Q: The target is the bacterial protein MafB: MPEKTVVNQPVGLGSTGRTIPNNLNEKLAMEQALSNPAVGRSLDIPMTDSRWPASDGWVKMSQNINGIEIHYLRNTNTGAVDDFKFK

The starting nanobody, numbered sequentially along its chain, is: QVQLVESGGGLVQPGGSLRLSCAASGSISIIIRMGWYRQAPGKQRELVAHILLFGTTKYADSVKGRFTISRDNAKNTVYLQMNSLKPEDTAVYYCNEKALRYDSRGFYYPLDDDSWGQGTQVTVSS

Structure prediction before any mutation:
């Protein structure tokens, strides 16, 4: 998998999925999700990865933009974000 | 906070060229969008051009074919090459960016508002 040939900027530390957009719609959707992460919806899915403990305030988030589903993590105590990926 | 430093403005004759630069200083970030807006006296600020994280560009109709935006992500710098300048291009040009800020723990924080430069005057006059 030629990950390094297309990645100039990571869209989140420790990403657990695809971060490279395949088309214009995905490029625009990821830009929009990165621009305004607070407006996503919380997913009722437990945090199981110790890099982002629920006890620290981490929750799973989702935005759907033009049919493109993007998941990421948000810390409800600090407003930090991480792990943006396409679904 | 982020400091945006513009350079390259000035006085030029119609038909001339200028190259604007805008460098972001401060902590490392993911810069989602960088761009240029302009405001002439008595007018609303308008988008001139922007360039997104993945390289997609947008231009105002009035500058298409004359202006070219580019970005250097390693330097957090955006450039605006302005050719075939007209008196109607006279305005203060503002650098703008939308970014997530990276902290020492390796997480990103959204900023509440876009960052703006102080502006650089472009005057096109014979």
């Amino acid at each position: 998998m030629p990950e390094k040939t297309v990645v100039n900027q990571p869209v989140g530390l420790g990403s657990t999925g695809r971060t490279i957009p395949n088309n214009l719609n995905e490029k625009l959707a990821m830009e929009q999700a990165l621009s305004n992460p607070a407006v996503g919806r919380s997913l009722d899915i437990p945090m199981t990865d110790s890099r982002w403990p629920a006890s620290d305030g981490w929750v799973k988030m989702s935005q759907n933009i033009n049919g493109i589903e993007i998941h990421y993590l948000r810390n409800t105590n600090t407003g930090a974000v991480d792990d943006f990926k396409f679904k | 906070q982020v400091q945006l430093v513009e350079s390259g403005g000035g006085l030029v004759q119609p038909g001339g060229s200028l190259r604007l630069s805008c460098a972001a200083s401060g902590s490392i970030s993911i810069i989602i969008r960088m761009g240029w807006y302009r405001q002439a006296p008595g007018k609303q600020r308008e988008l001139v051009a922007h360039i997104l994280l993945f390289g997609t560009t947008k231009y105002a109709d009035s500058v298409k074919g004359r202006f070219t935006i580019s970005r250097d992500n390693a330097k957090n710098t955006v450039y605006l090459q302005m050719n075939s300048l007209k008196p109607e291009d006279t305005a203060v040009y503002y650098c703008n960016e939308k970014a997530l800020r990276y902290d020492s723990r390796g997480f990103y924080y959204p900023l509440d508002d876009d960052s703006w430069g102080q502006g650089t005057q472009v005057t096109v006059s014979s």

A: Every structure and every effect on binding described here comes from computation, not from an experiment.

Q: What happens when the binder changes leucine 52 to serine and phenylalanine 107 to tyrosine?

A: Computed binding goes up, and this variant becomes the reference. In CDR2, Leu52 only rests against the target's Glu31, whereas Ser52 also hydrogen-bonds to it. In CDR3, Tyr107 keeps the ring's contacts with target Trp58 and Asp82, reaches Trp52 and hydrogen-bonds to the backbone of Arg51. Both new hydroxyls seem to find partners, so either mutation could be responsible.

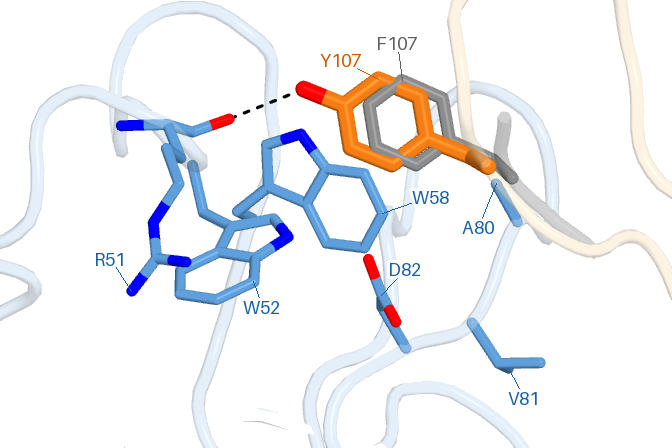
Phenylalanine 107 to tyrosine, with the old side chain gray, the new one orange, and target residues including Arg51, Trp52, Trp58 and Asp82 blue. These views use one predicted model apiece and draw its polar contacts as dashes; the text goes by what most predictions agree on, which may be fewer bonds.

Q: What about isoleucine 30 to tyrosine, arginine 105 to glutamine and tyrosine 107 to lysine?

A: The predicted effect is negative, so the reference stays. Lys107 forms a salt bridge with target Asp82 but loses Trp52 and the bond to Arg51. In CDR1, Tyr30 gains a hydrogen bond to the backbone of target Val11 and gives up Pro10, while Gln105 loses only a faint contact. A charge pair may be poor compensation for an aromatic ring beside two tryptophans.

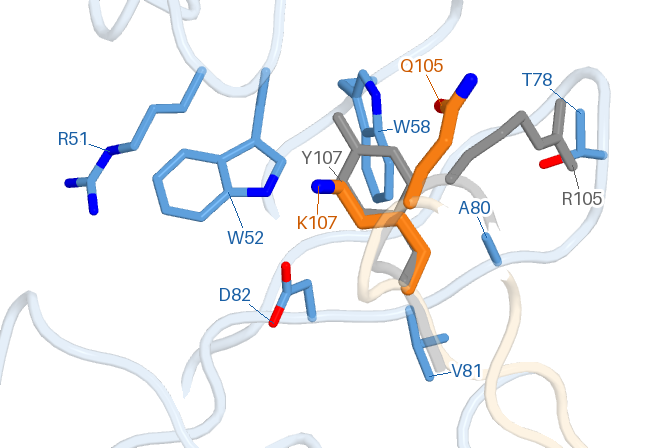
Tyrosine 107 to lysine and arginine 105 to glutamine, with target Trp52, Trp58, Thr78 and Asp82.

Q: And leucine 100 to glycine with serine 104 to asparagine?

A: Computed binding drops sharply. In CDR3, Leu100 only brushes target Val11, Leu34 and Val81, and Ser104 grazes target Met1. Neither replacement holds a contact, and the binder shifts on the target. Such light contacts hardly explain the loss, though a flexible glycine might loosen the loop.

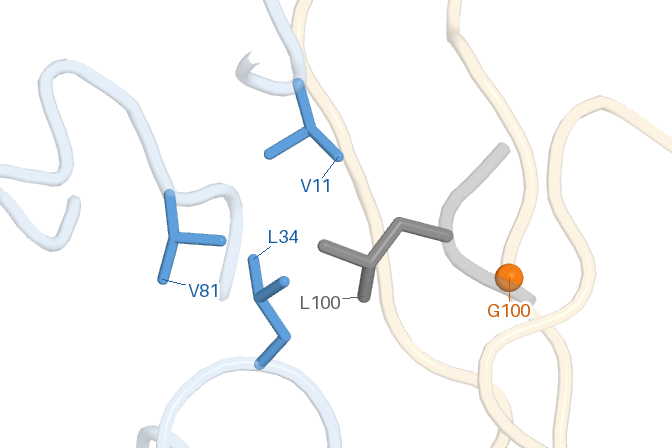
Leucine 100 to glycine, with target Val11, Leu34 and Val81.

Q: How do isoleucine 30 to proline, leucine 53 to glycine and tyrosine 108 to phenylalanine fare?

A: The variant badly underperforms in silico. In the reference, Ile30 and Leu53 both lie against target Pro10, and Tyr108 pairs backbone to backbone with target Val81. The variant cannot be placed reliably, so its contacts are unknown. Phenylalanine could make the same backbone bond, which casts more suspicion on proline and glycine as disruptors of loop shape.

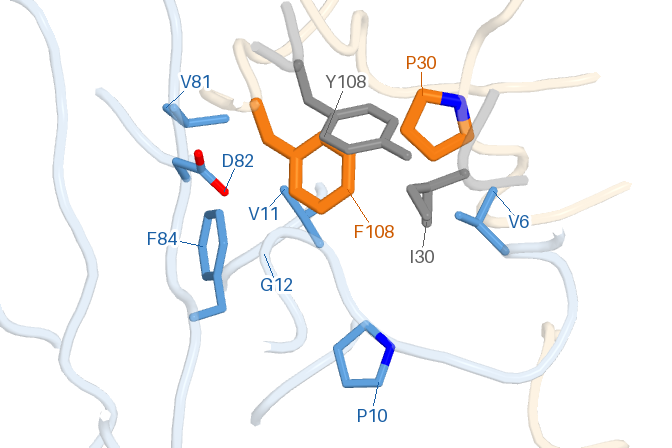
Tyrosine 108 to phenylalanine and isoleucine 30 to proline, overlaid on the reference pose near target Pro10, Val11 and Val81.

Q: What comes of phenylalanine 54 to methionine, tyrosine 102 to aspartate and serine 104 to aspartate?

A: They are predicted to destabilize the complex greatly. In CDR2, Met54 retains the contacts of Phe54 with target Pro21, Lys27, Met30 and Glu31, trading Pro10 for Val6. Asp102 makes a salt bridge to target Lys4, where tyrosine simply packs, and Asp104 has no lasting partner. With so much preserved, the contacts leave the drop unexplained.

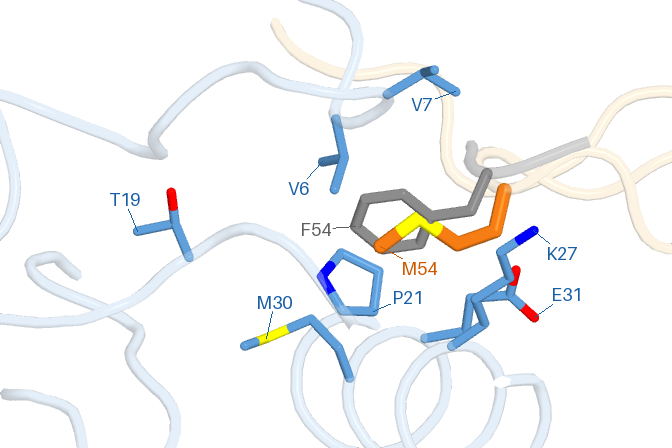
Phenylalanine 54 to methionine, with target Val6, Pro21, Lys27, Met30 and Glu31.

Q: Suppose the mutations are leucine 53 to asparagine, tyrosine 108 to valine and tyrosine 109 to serine?

A: The predicted effect is strongly negative, and no trustworthy binding arrangement emerges. In the reference, Leu53 meets target Pro10, while Tyr108 and Tyr109 run along target Thr78, Ala80 and Val81. Shrinking both rings may undermine that strand pairing, although the polar Asn53 could also contribute.

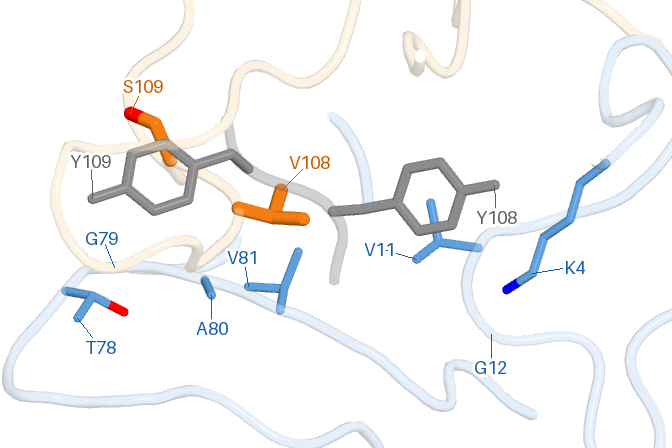
Tyrosine 108 to valine and tyrosine 109 to serine, overlaid on the reference pose near target Thr78, Ala80 and Val81.

Q: What about isoleucine 30 to leucine, threonine 56 to isoleucine and tyrosine 109 to leucine?

A: This variant outperforms the reference in silico and replaces it. Where Thr56 in CDR2 only skims a target helix, Ile56 settles against its Leu24, Lys27 and Leu28, plausibly covering more nonpolar surface. Position 30 moves from target Pro10 and Val11 to Leu34. Leu109 keeps target Ala80 but loses Thr78, and the binder's Arg105 gains a salt bridge to target Asp56. No single mutation can be credited.

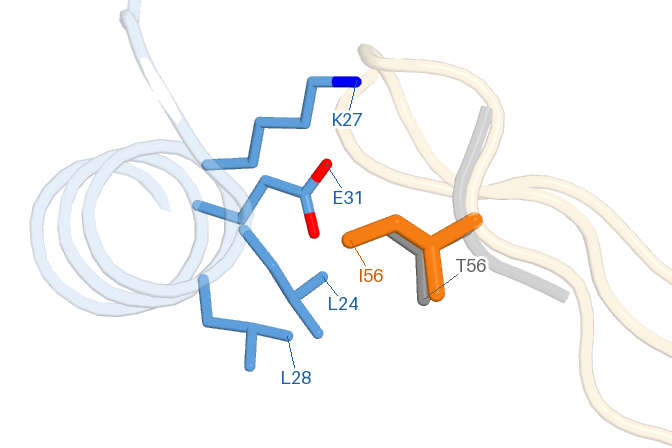
Threonine 56 to isoleucine, with target Leu24, Lys27, Leu28 and Glu31.

Q: And alanine 99 to arginine, arginine 101 to glutamate and tyrosine 102 to valine?

A: Computed binding rises, and all three carry forward into the new reference. None of these CDR3 positions holds a steady target contact before or after, so the contacts offer no explanation. An effect on loop shape is possible.

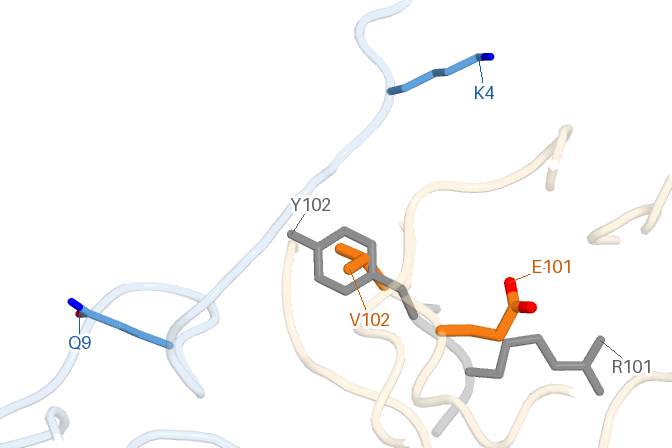
Tyrosine 102 to valine and arginine 101 to glutamate, with target Lys4 and Gln9.

Q: What follows from leucine 30 to methionine, phenylalanine 54 to arginine and lysine 98 to leucine?

A: Computed binding falls steeply, leaving the binder's position uncertain. The reference sets Leu30 against target Pro10 and Leu34, Lys98 against target Ser35, and Phe54 among target Pro21, Lys27, Met30 and Glu31. A charged arginine may suit that partly nonpolar patch poorly, but its effect is not isolated.

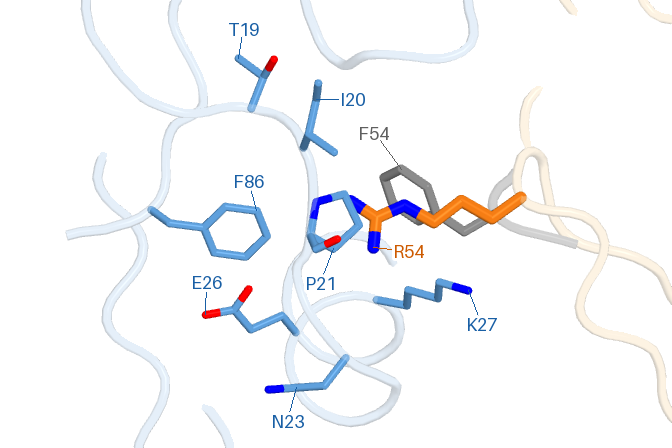
Phenylalanine 54 to arginine, overlaid on the reference pose near target Pro21, Glu26 and Lys27.

Q: How about leucine 30 to threonine with lysine 98 to glutamine?

A: The pair is predicted to destabilize the complex severely. Thr30 loses target Pro10 and Leu34, merely grazing Val7, and the binder shifts. Gln98 stays on target Ser35 and adds a hydrogen bond to its backbone. The lost leucine packing therefore looks the likelier cause.

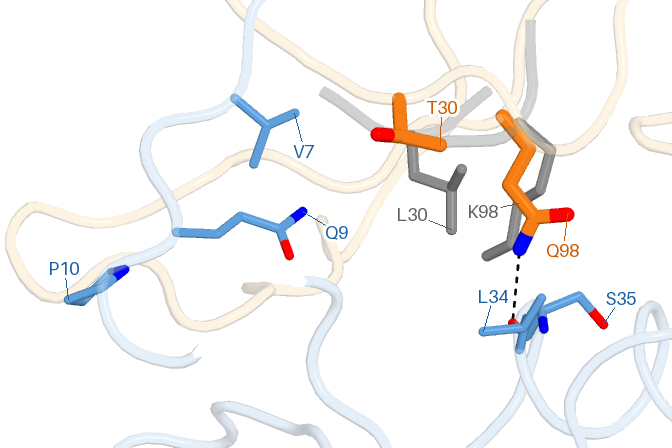
Leucine 30 to threonine and lysine 98 to glutamine, with target Val7, Pro10, Leu34 and Ser35.

Q: What do serine 52 to asparagine, leucine 53 to glutamine and tyrosine 108 to phenylalanine do?

A: Computed binding is essentially unchanged, and the reference is kept. Asn52 still hydrogen-bonds to target Glu31, and position 53 remains peripheral. Phe108 loses the tyrosine's bond to the backbone of target Val11, but keeps the Val81 pairing and adds Val7 and Pro10. Elsewhere, the binder's Arg33 gains a salt bridge to target Glu31 as Phe54 loses hold of that residue. These gains and losses may cancel.

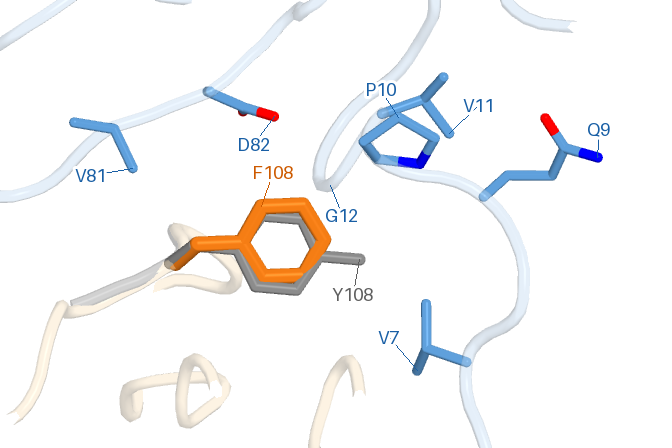
Tyrosine 108 to phenylalanine, with target Val7, Pro10, Val11, Gly12 and Val81.

Q: And leucine 30 to aspartate, tyrosine 107 to alanine and tyrosine 108 to asparagine?

A: The predicted effect is large and negative, with no dependable model of the complex. Alanine presumably cannot fill the place of Tyr107 among target Leu13, Trp52 and Trp58, nor asparagine match the ring of Tyr108 against target Val11, Gly12 and Val81. Asp30 also brings a charge to a position whose partners are nonpolar.

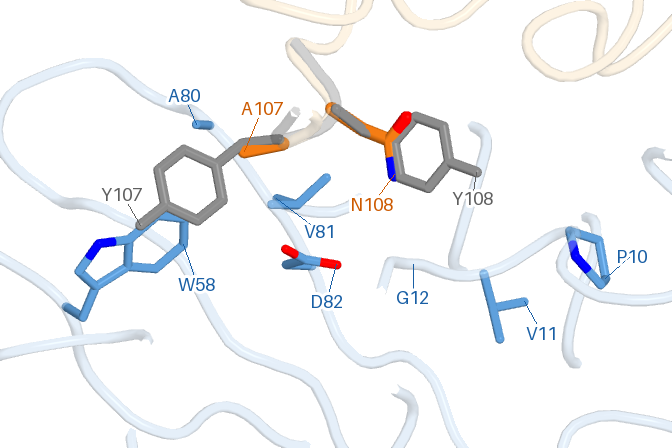
Tyrosine 108 to asparagine and tyrosine 107 to alanine, with target Val11, Trp58, Val81 and Asp82.

Q: What is the result of phenylalanine 54 to valine and glycine 106 to asparagine?

A: Computed binding goes down. Val54 keeps target Lys27 and picks up Val11, but loses Pro21, Met30 and Glu31, suggesting it is too short to span the patch. Asn106 makes only a glancing contact with target Asp82, in place of glycine's with Gly12 and Leu13, and the binder's Tyr108 slips off target Gly12.

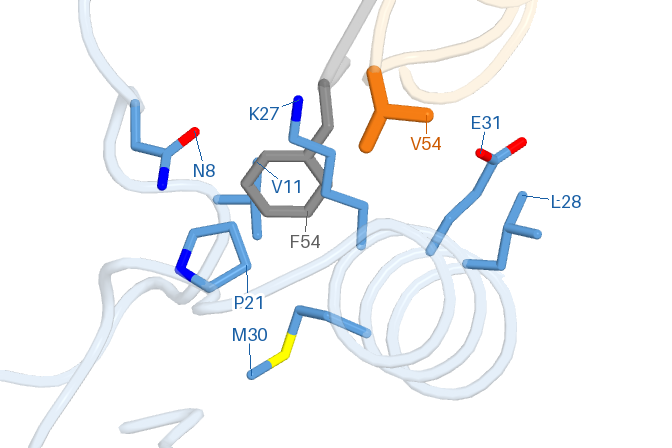
Phenylalanine 54 to valine, with target Val11, Pro21, Lys27, Met30 and Glu31.

Q: How do serine 29 to alanine, leucine 30 to lysine and leucine 100 to phenylalanine compare?

A: They underperform the reference in silico by a wide margin. Position 29 stays off the target, Lys30 keeps target Pro10 but loses Leu34, and Phe100 presses on target Leu34 and Val81, which Leu100 scarcely reaches. Either the charge at 30 or the bulk at 100 could be at fault.

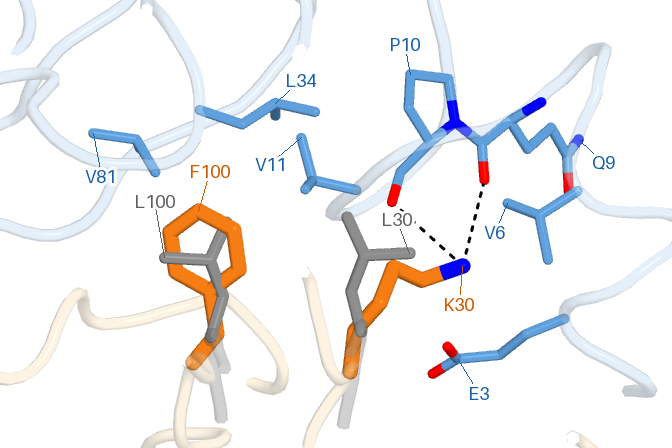
Leucine 30 to lysine and leucine 100 to phenylalanine, with target Pro10, Leu34 and Val81.

Q: What about phenylalanine 54 to leucine, isoleucine 56 to histidine and tyrosine 108 to isoleucine?

A: Computed binding goes far down, and the modelled complex is too uncertain to read. Two well-packed rings are removed, and a more polar histidine replaces the isoleucine lying on target Leu24 and Leu28. Shape may matter at 54 and 108 as much as hydrophobicity, though the three effects cannot be separated.

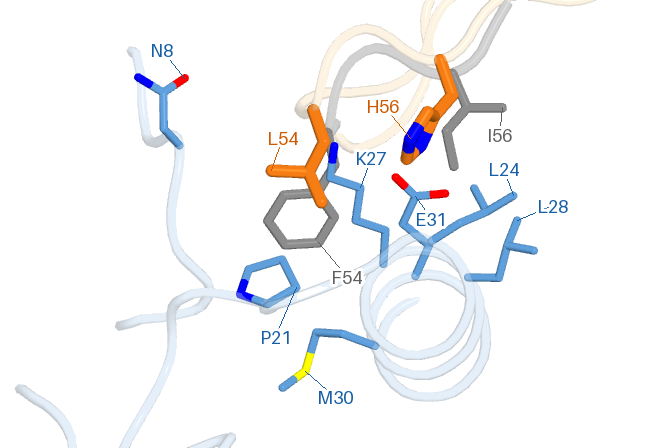
Phenylalanine 54 to leucine and isoleucine 56 to histidine, overlaid on the reference pose near target Pro21, Leu24, Lys27 and Leu28.

Q: And isoleucine 32 to aspartate, phenylalanine 54 to tyrosine and arginine 105 to serine?

A: These are predicted to destabilize the complex heavily, and the binder finds no convincing placement. Ile32 in CDR1 lies against target Glu31 and Leu34, where aspartate would probably face both a like charge and a nonpolar surface. Ser105 cannot keep the salt bridge to target Asp56. Whether the added hydroxyl at 54 matters is unclear.

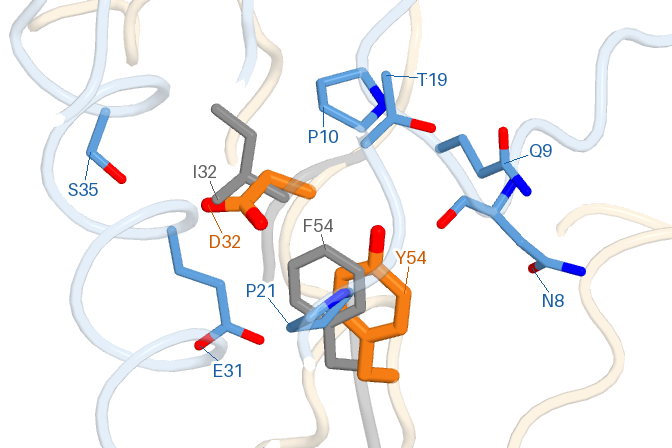
Phenylalanine 54 to tyrosine and isoleucine 32 to aspartate, overlaid on the reference pose near target Pro21, Glu31 and Ser35.

Q: Which design comes out best overall?

A: It combines Leu30, Ser52, Ile56, Arg99, Glu101, Val102, Tyr107 and Leu109. It far outperforms the starting nanobody in silico, and its interface is predicted with confidence.

Its sequence is: QVQLVESGGGLVQPGGSLRLSCAASGSISLIIRMGWYRQAPGKQRELVAHISLFGITKYADSVKGRFTISRDNAKNTVYLQMNSLKPEDTAVYYCNEKRLEVDSRGYYLPLDDDSWGQGTQVTVSS

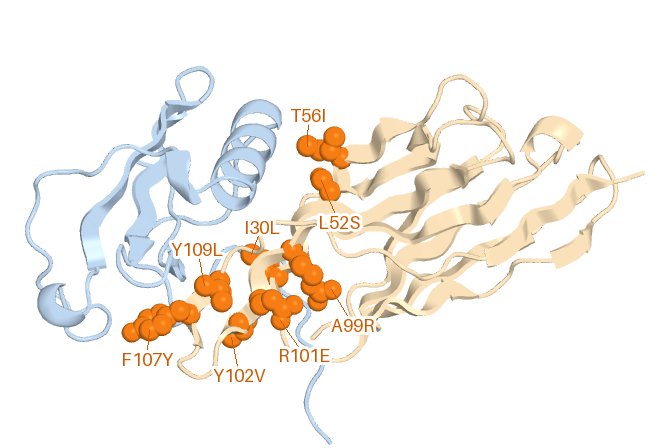
The final complex, with the target pale blue, the binder pale orange and side chains that differ from the start as orange spheres.

Q: So what does this target want from a binder?

A: Along the target helix from Leu24 to Ser35, the predictions favor nonpolar binder side chains: leucine at 30, isoleucine at 32 and 56, and phenylalanine at 54. They also favor a small hydrogen-bonding residue at 52 for target Glu31, with the binder's Lys98 resting on target Ser35.

In CDR3, they favor tyrosine at 107 against target Trp52 and Trp58, and an aromatic residue at 108, whose backbone pairs with target Val81. The binder's Leu109 and Pro110 extend that packing, and its Arg105 meets target Asp56.

They argue against polar or charged residues at binder positions 30 and 32, replacing Phe54 or Leu100, removing the rings at 107 and 108, and introducing glycine or proline into the loops. Every variant carries several mutations, so each single-position preference is an inference.